Target, an anti-sigma factor antagonist: MADNREAVGHGRLTVVRTETDDITVLGLDGEIDHQSVGGLTRALSPADTAAGRRVVVDLSQVTFMDSSGVNALIGAFHSTQTAQGWLRLVGARGAVLRTLQLVGLDTFVPFHPTLEDALAATDPDN

Starting design, a 93-residue minibinder: SRREQAERLLELFRERIDEILEALDELEEEEEPDEEEVLAIASLIAEFLVFYYEGRFGRAGSPRDAFRRAIRDREGQRRAIRSLKEKLRRVRR

The site spans the target's helical stretches from S67 to H78 and A95 to V103, along with F108 and loop residues such as E31, F64 and D66. The binder faces it mainly with its first two helices. All structures and outcomes here are computed, with each change judged by how a structure prediction rates the interface. Residues belong to the binder unless marked as the target's.

Q: What do A6->R, L27->E and R64->K do together?

A: Predicted affinity falls sharply. The variant cannot be placed reliably on the target, so its contacts are unknown. In the starting design, R64 on helix 3 forms a salt bridge with target E31 and lies against target F64. Lysine may reproduce this poorly, though either other replacement could be responsible.

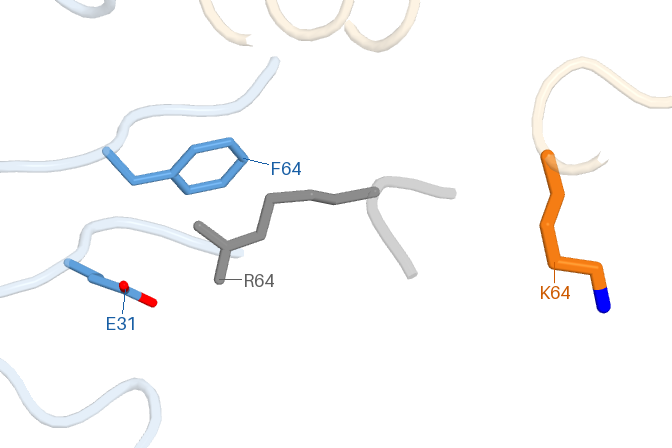
R64->K near target E31 and F64, overlaid on the starting pose, with the old side chain gray, the new one orange and target residues blue. These views use one predicted model apiece and draw its polar contacts as dashes; the description keeps to bonds found in a majority of the models.

Q: How does a variant with L39->F and E47->Q fare?

A: It underperforms badly in silico. No dependable binding arrangement emerges. E47 on helix 2 hydrogen-bonds to target S67 but sits near the like-charged target D66. Glutamine would remove that repulsion and L39 has no regular target contact, so the contacts leave this result unexplained.

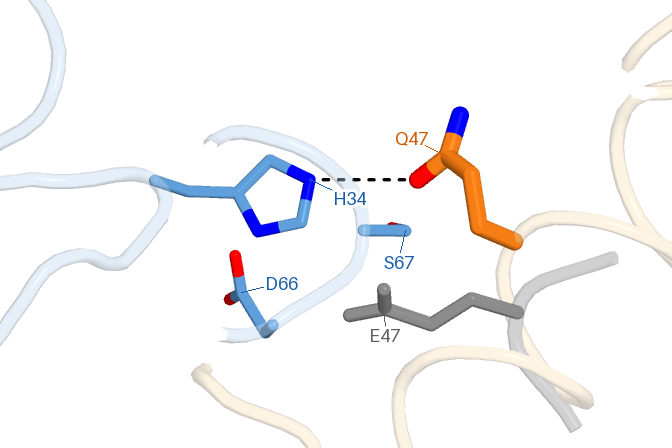
E47->Q beside target H34, D66 and S67.

Q: What follows from A6->L, E37->D and E47->D?

A: Predicted binding is reduced. Both acids on helix 2 become shorter. D37 keeps the salt bridge to target R98 but no longer reaches target G94, while D47 hydrogen-bonds to target H34 and S67 and remains near target D66. I20 and I45 lose touch with target L102, which may contribute.

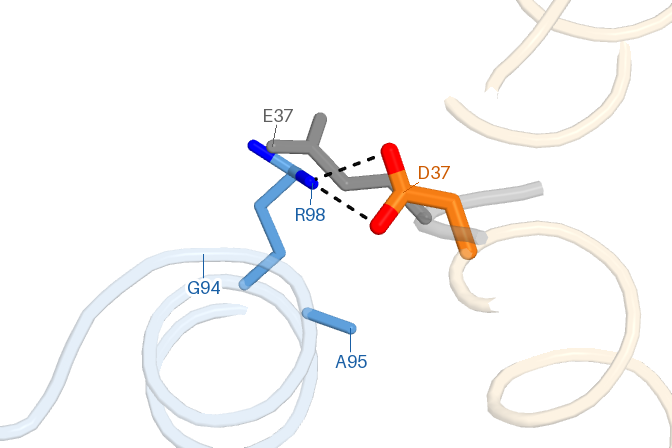
E37->D with target G94, A95 and R98.

Q: What about Q5->V, E30->Q and I45->V?

A: This variant comes out behind in the prediction. V5 on helix 1 settles against target N71 and I74. However, neutralizing loop residue E30 removes its salt bridge to target R98, and the smaller V45 falls short of target L102. These losses may outweigh the gains, even though E26 now pairs with target R98.

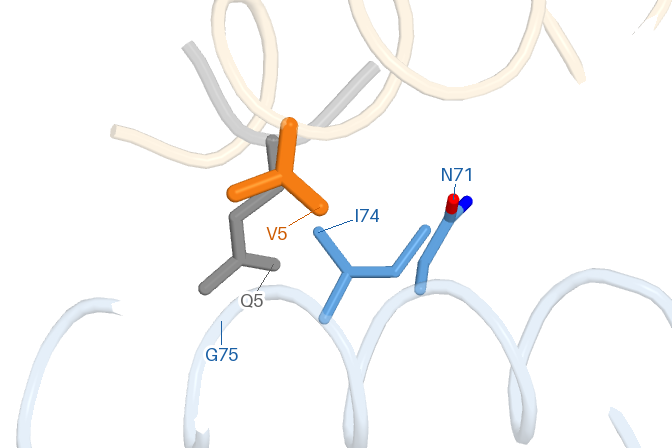
Q5->V alongside target N71, I74 and G75.

Q: How do R8->H, E36->M and G58->H affect the design?

A: The combination is predicted to be roughly neutral. H8 only grazes target I74 and H78, where arginine lay against them, and H58 loses the glycine's backbone hydrogen bond to target H34. M36 adds nonpolar contact with target F64, perhaps compensating. The starting design remains the current lead.

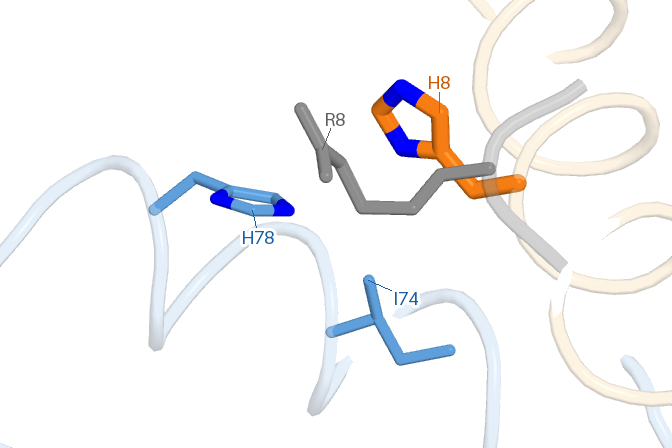
R8->H next to target I74 and H78.

Q: What happens with Q5->E, E36->R, I45->W and R64->K?

A: Predicted affinity drops steeply. The model finds no convincing placement. Tryptophan may be too bulky where I45 met target L102, and R64->K again alters the partner of target E31, but the individual effects cannot be separated.

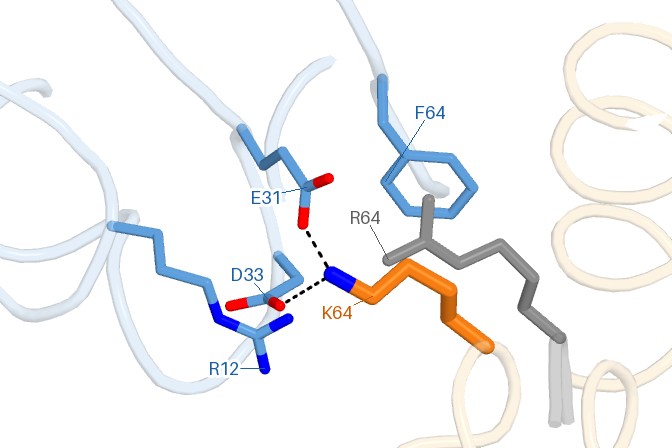
R64->K with target R12, E31, D33 and F64.

Q: Where do E4->A, E37->T, E47->Y and F57->N leave the design?

A: The variant underperforms the current lead in silico. T37 still touches target R98 but has no charge to pair with it. Y47 rests against target S67 without the glutamate's hydrogen bonds, and N57 gives up the phenylalanine's contact with that same serine. Losing these interactions plausibly accounts for the decline.

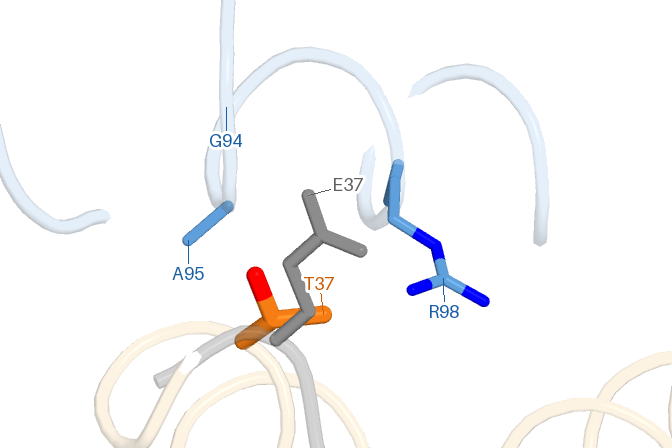
E37->T near target G94, A95 and R98.

Q: What is the effect of A40->I, L44->I and E47->L, all on helix 2?

A: They are predicted to be strongly deleterious. The complex is too uncertain to read contacts from. Leucine at 47 cannot make side-chain hydrogen bonds to target S67, and isoleucine may crowd the spot where A40 meets target F64. Isoleucines also suit a helix less well than the residues they replace.

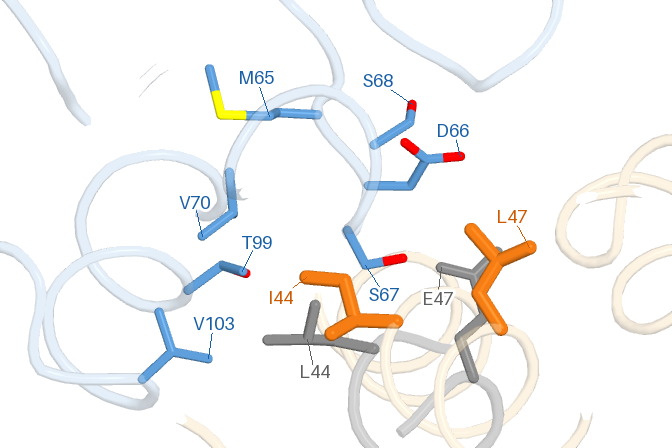
L44->I and E47->L facing target D66, S67, V70, T99 and V103.

Q: How does the prediction respond to L12->V, A40->G and L44->F?

A: Predicted binding is greatly reduced. F44 reaches beyond target S67 to target D66, V70, T99 and V103, yet F13 loses target V103 and I45 loses target L102. V12 keeps its contact, while G40 scarcely meets target F64. The large ring may displace its neighbors, or glycine may loosen the helix.

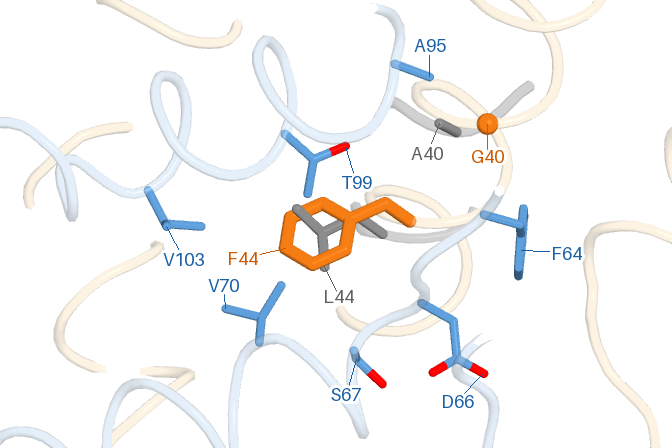
L44->F and A40->G among target F64, S67, V70, T99 and V103.

Q: What comes of R16->A, L27->F, I41->F and R64->H?

A: The variant lands far behind in the prediction. Its position on the target is unresolved. Alanine cannot supply the hydrogen bonds that R16, on helix 1, makes to the backbone of target Q101 and L102. The contacts of I41 with target R98 and L102 and the R64 salt bridge are also at stake, so no single cause stands out.

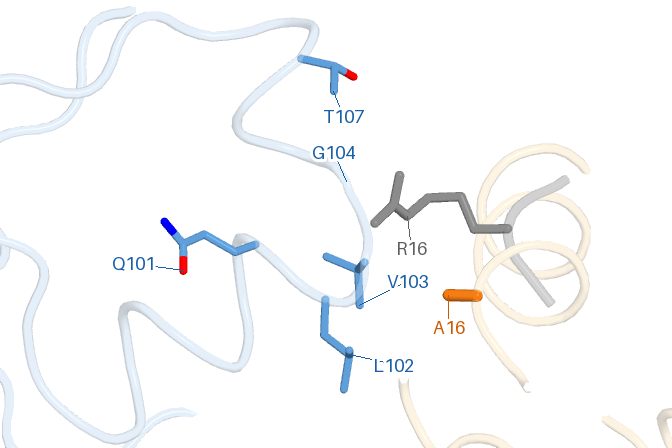
R16->A beside target Q101, L102, V103 and G104.

Q: And R16->N with E30->D and E47->Q?

A: Predicted affinity falls a long way. N16 hydrogen-bonds to the backbone of target V103, and Q47 to target D66 and S67, both chemically reasonable. However, the shorter D30 no longer reaches target R98, and L12 and F13 leave target V103. Those losses may matter more than the new bonds.

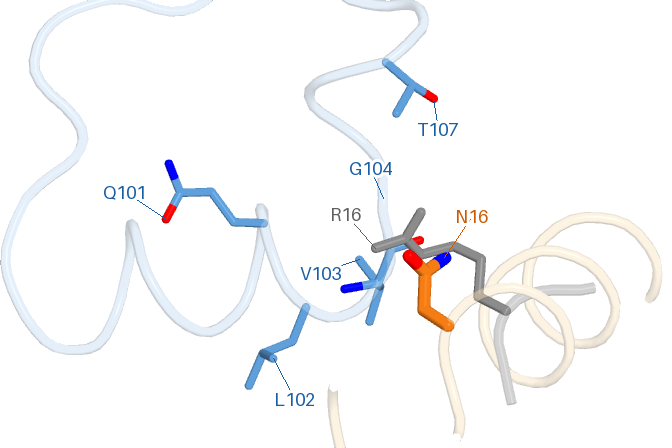
R16->N with target Q101, L102, V103 and G104.

Q: What does pairing R8->F with E47->Q do?

A: The pair underperforms by a wide margin in silico. F8 keeps the contacts with target I74 and H78 and adds target F108. Q47 hydrogen-bonds to target S67 but loses the bond to its backbone. F13 also slips off target V103 and I41 off target R98, suggesting a less favorable seating.

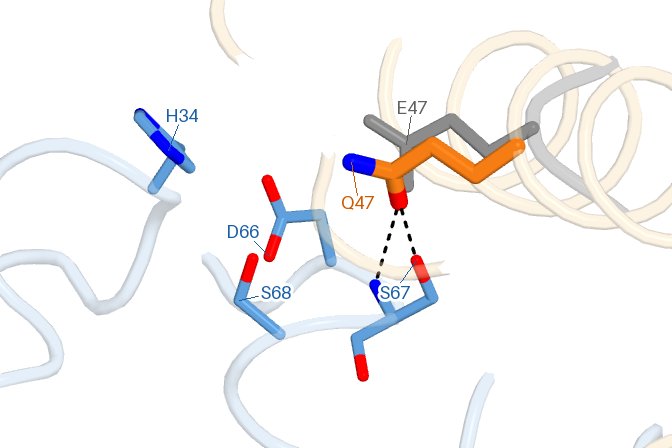
E47->Q near target H34, D66, S67 and S68.

Q: What does pairing R8->F with K87->R do?

A: Predicted binding is improved, and this variant becomes the current lead. F8 on helix 1 lies against target I74, H78 and F108, a largely nonpolar patch suited to an aromatic ring, and L12 shifts from target V103 to F108. R87 on helix 4 has no lasting target contact, so F8 is the likelier contributor, though it is not tested alone. The comparison also suggests that E47->Q was costly in the previous variant.

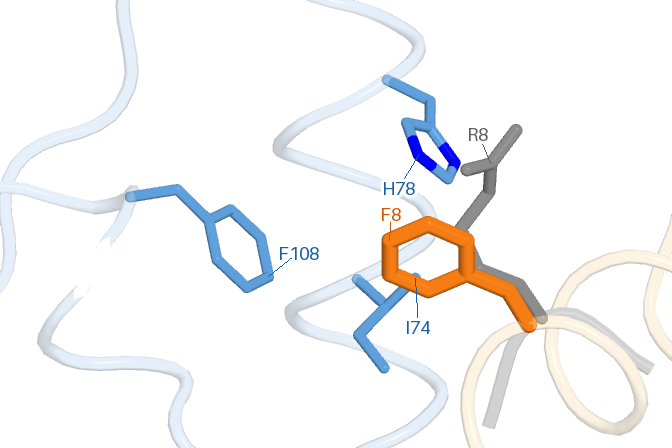
R8->F with target I74, H78 and F108.

Q: With F8 and R87 carried forward, what do L9->S, L12->W and E37->D bring?

A: They are predicted to be highly deleterious. S9 trades nonpolar contact with target V70, I74 and V103 for a hydrogen bond to target N71. W12 spreads over target I74, V103, L105 and F108, apparently displacing F8 from the last of these. D37 keeps its salt bridge but loses target A95.

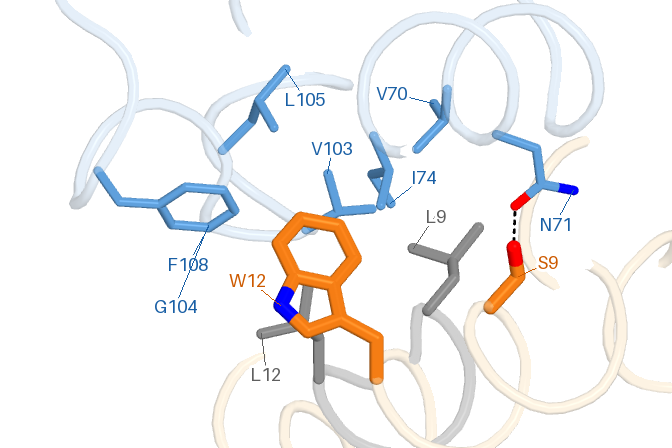
L12->W and L9->S among target V70, N71, I74, V103, L105 and F108.

Q: How do R16->H and I20->V compare with the current lead?

A: They come out far behind in the prediction. H16 touches only target G104, giving up the arginine's backbone hydrogen bonds and its contact with target V103. V20 still meets target L102, so the weakened hold at position 16 is the more visible explanation.

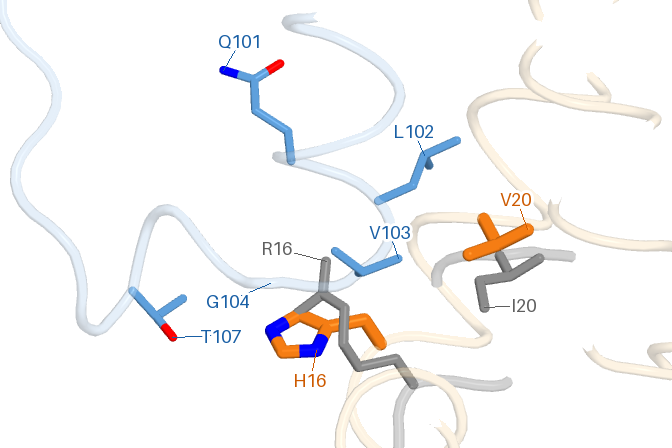
R16->H and I20->V near target Q101, L102, V103 and G104.

Q: What is the result of A40->L and R64->Y?

A: Predicted affinity falls heavily. No trustworthy complex is produced. Both positions border target F64, where leucine may need more room than alanine leaves, and tyrosine cannot form a salt bridge with target E31.

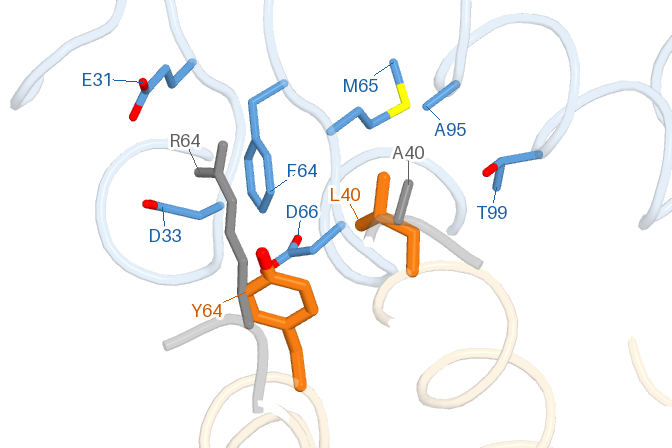
A40->L and R64->Y around target E31, D33 and F64.

Q: What changes with R16->N, I20->M and L27->F?

A: The variant outperforms the current lead in silico and takes its place. N16 nestles against target L102 and V103, while M20 only brushes target L102 and F27 target R98. E26 gains a salt bridge to target R98, and L44 reaches target T99, which may explain the gain. N16 and F27 each appeared in a much poorer variant, so their value probably depends on the accompanying residues.

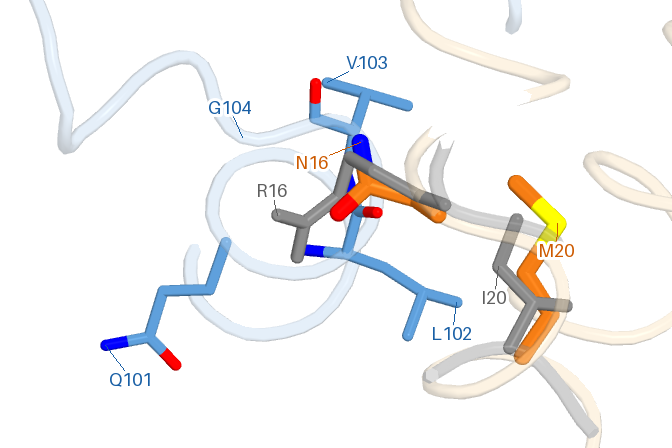
R16->N and I20->M beside target Q101, L102, V103 and G104.

Q: With N16, M20 and F27 retained too, how do I41->V, E47->Q, F57->M and G58->E fare?

A: Predicted affinity rises, and all four are kept. Q47 replaces the repulsion from target D66 with a hydrogen bond and still bonds to target S67 and its backbone. V41 retains only target L102, while L44 gains target V103. In the loop, M57 keeps target S67 but loses target N71, and E58 makes no regular contact. Q47 formed the same bonds in an earlier, much poorer variant, so they cannot explain the gain alone.

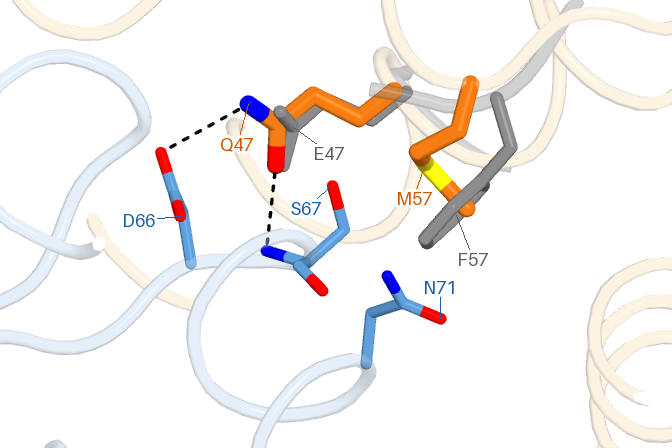
E47->Q and F57->M with target D66, S67 and N71.

That variant is the best overall, with a confidently modelled interface and predicted binding far better than the starting design's.

Final design: SRREQAEFLLELFRENIDEMLEALDEFEEEEEPDEEEVLAVASLIAQFLVFYYEGRMERAGSPRDAFRRAIRDREGQRRAIRSLKERLRRVRR

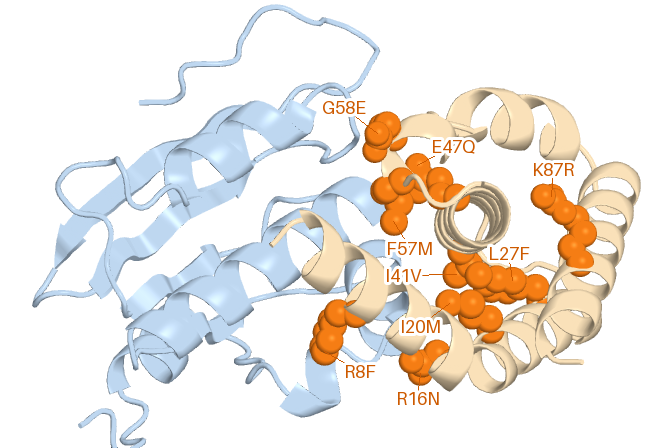
The final complex, with the target pale blue, the binder pale orange and side chains that differ from the start as orange spheres.

Q: What does this target want from a binder?

A: The predictions favor nonpolar side chains on helix 1, with an aromatic ring at 8 and leucines at 9 and 12 covering the patch around target I74, H78 and F108. They also favor V41, L44 and F48 along target L102 and V103, with arginine or, in some settings, asparagine at 16.

The favored polar contacts are glutamates at 26 and 37 for target R98, arginine at 64 for target E31, and Q5 for target N71. Position 47 suits a hydrogen-bonding partner for target S67, either glutamate or, in the final design's setting, glutamine.

The predictions argue against replacing A40 or R64, shortening the acid at 37, removing the nonpolar side chain at 9, or putting large rings at 12, 44 or 45. Each of these was tried only alongside other replacements, so they are cautions rather than isolated effects.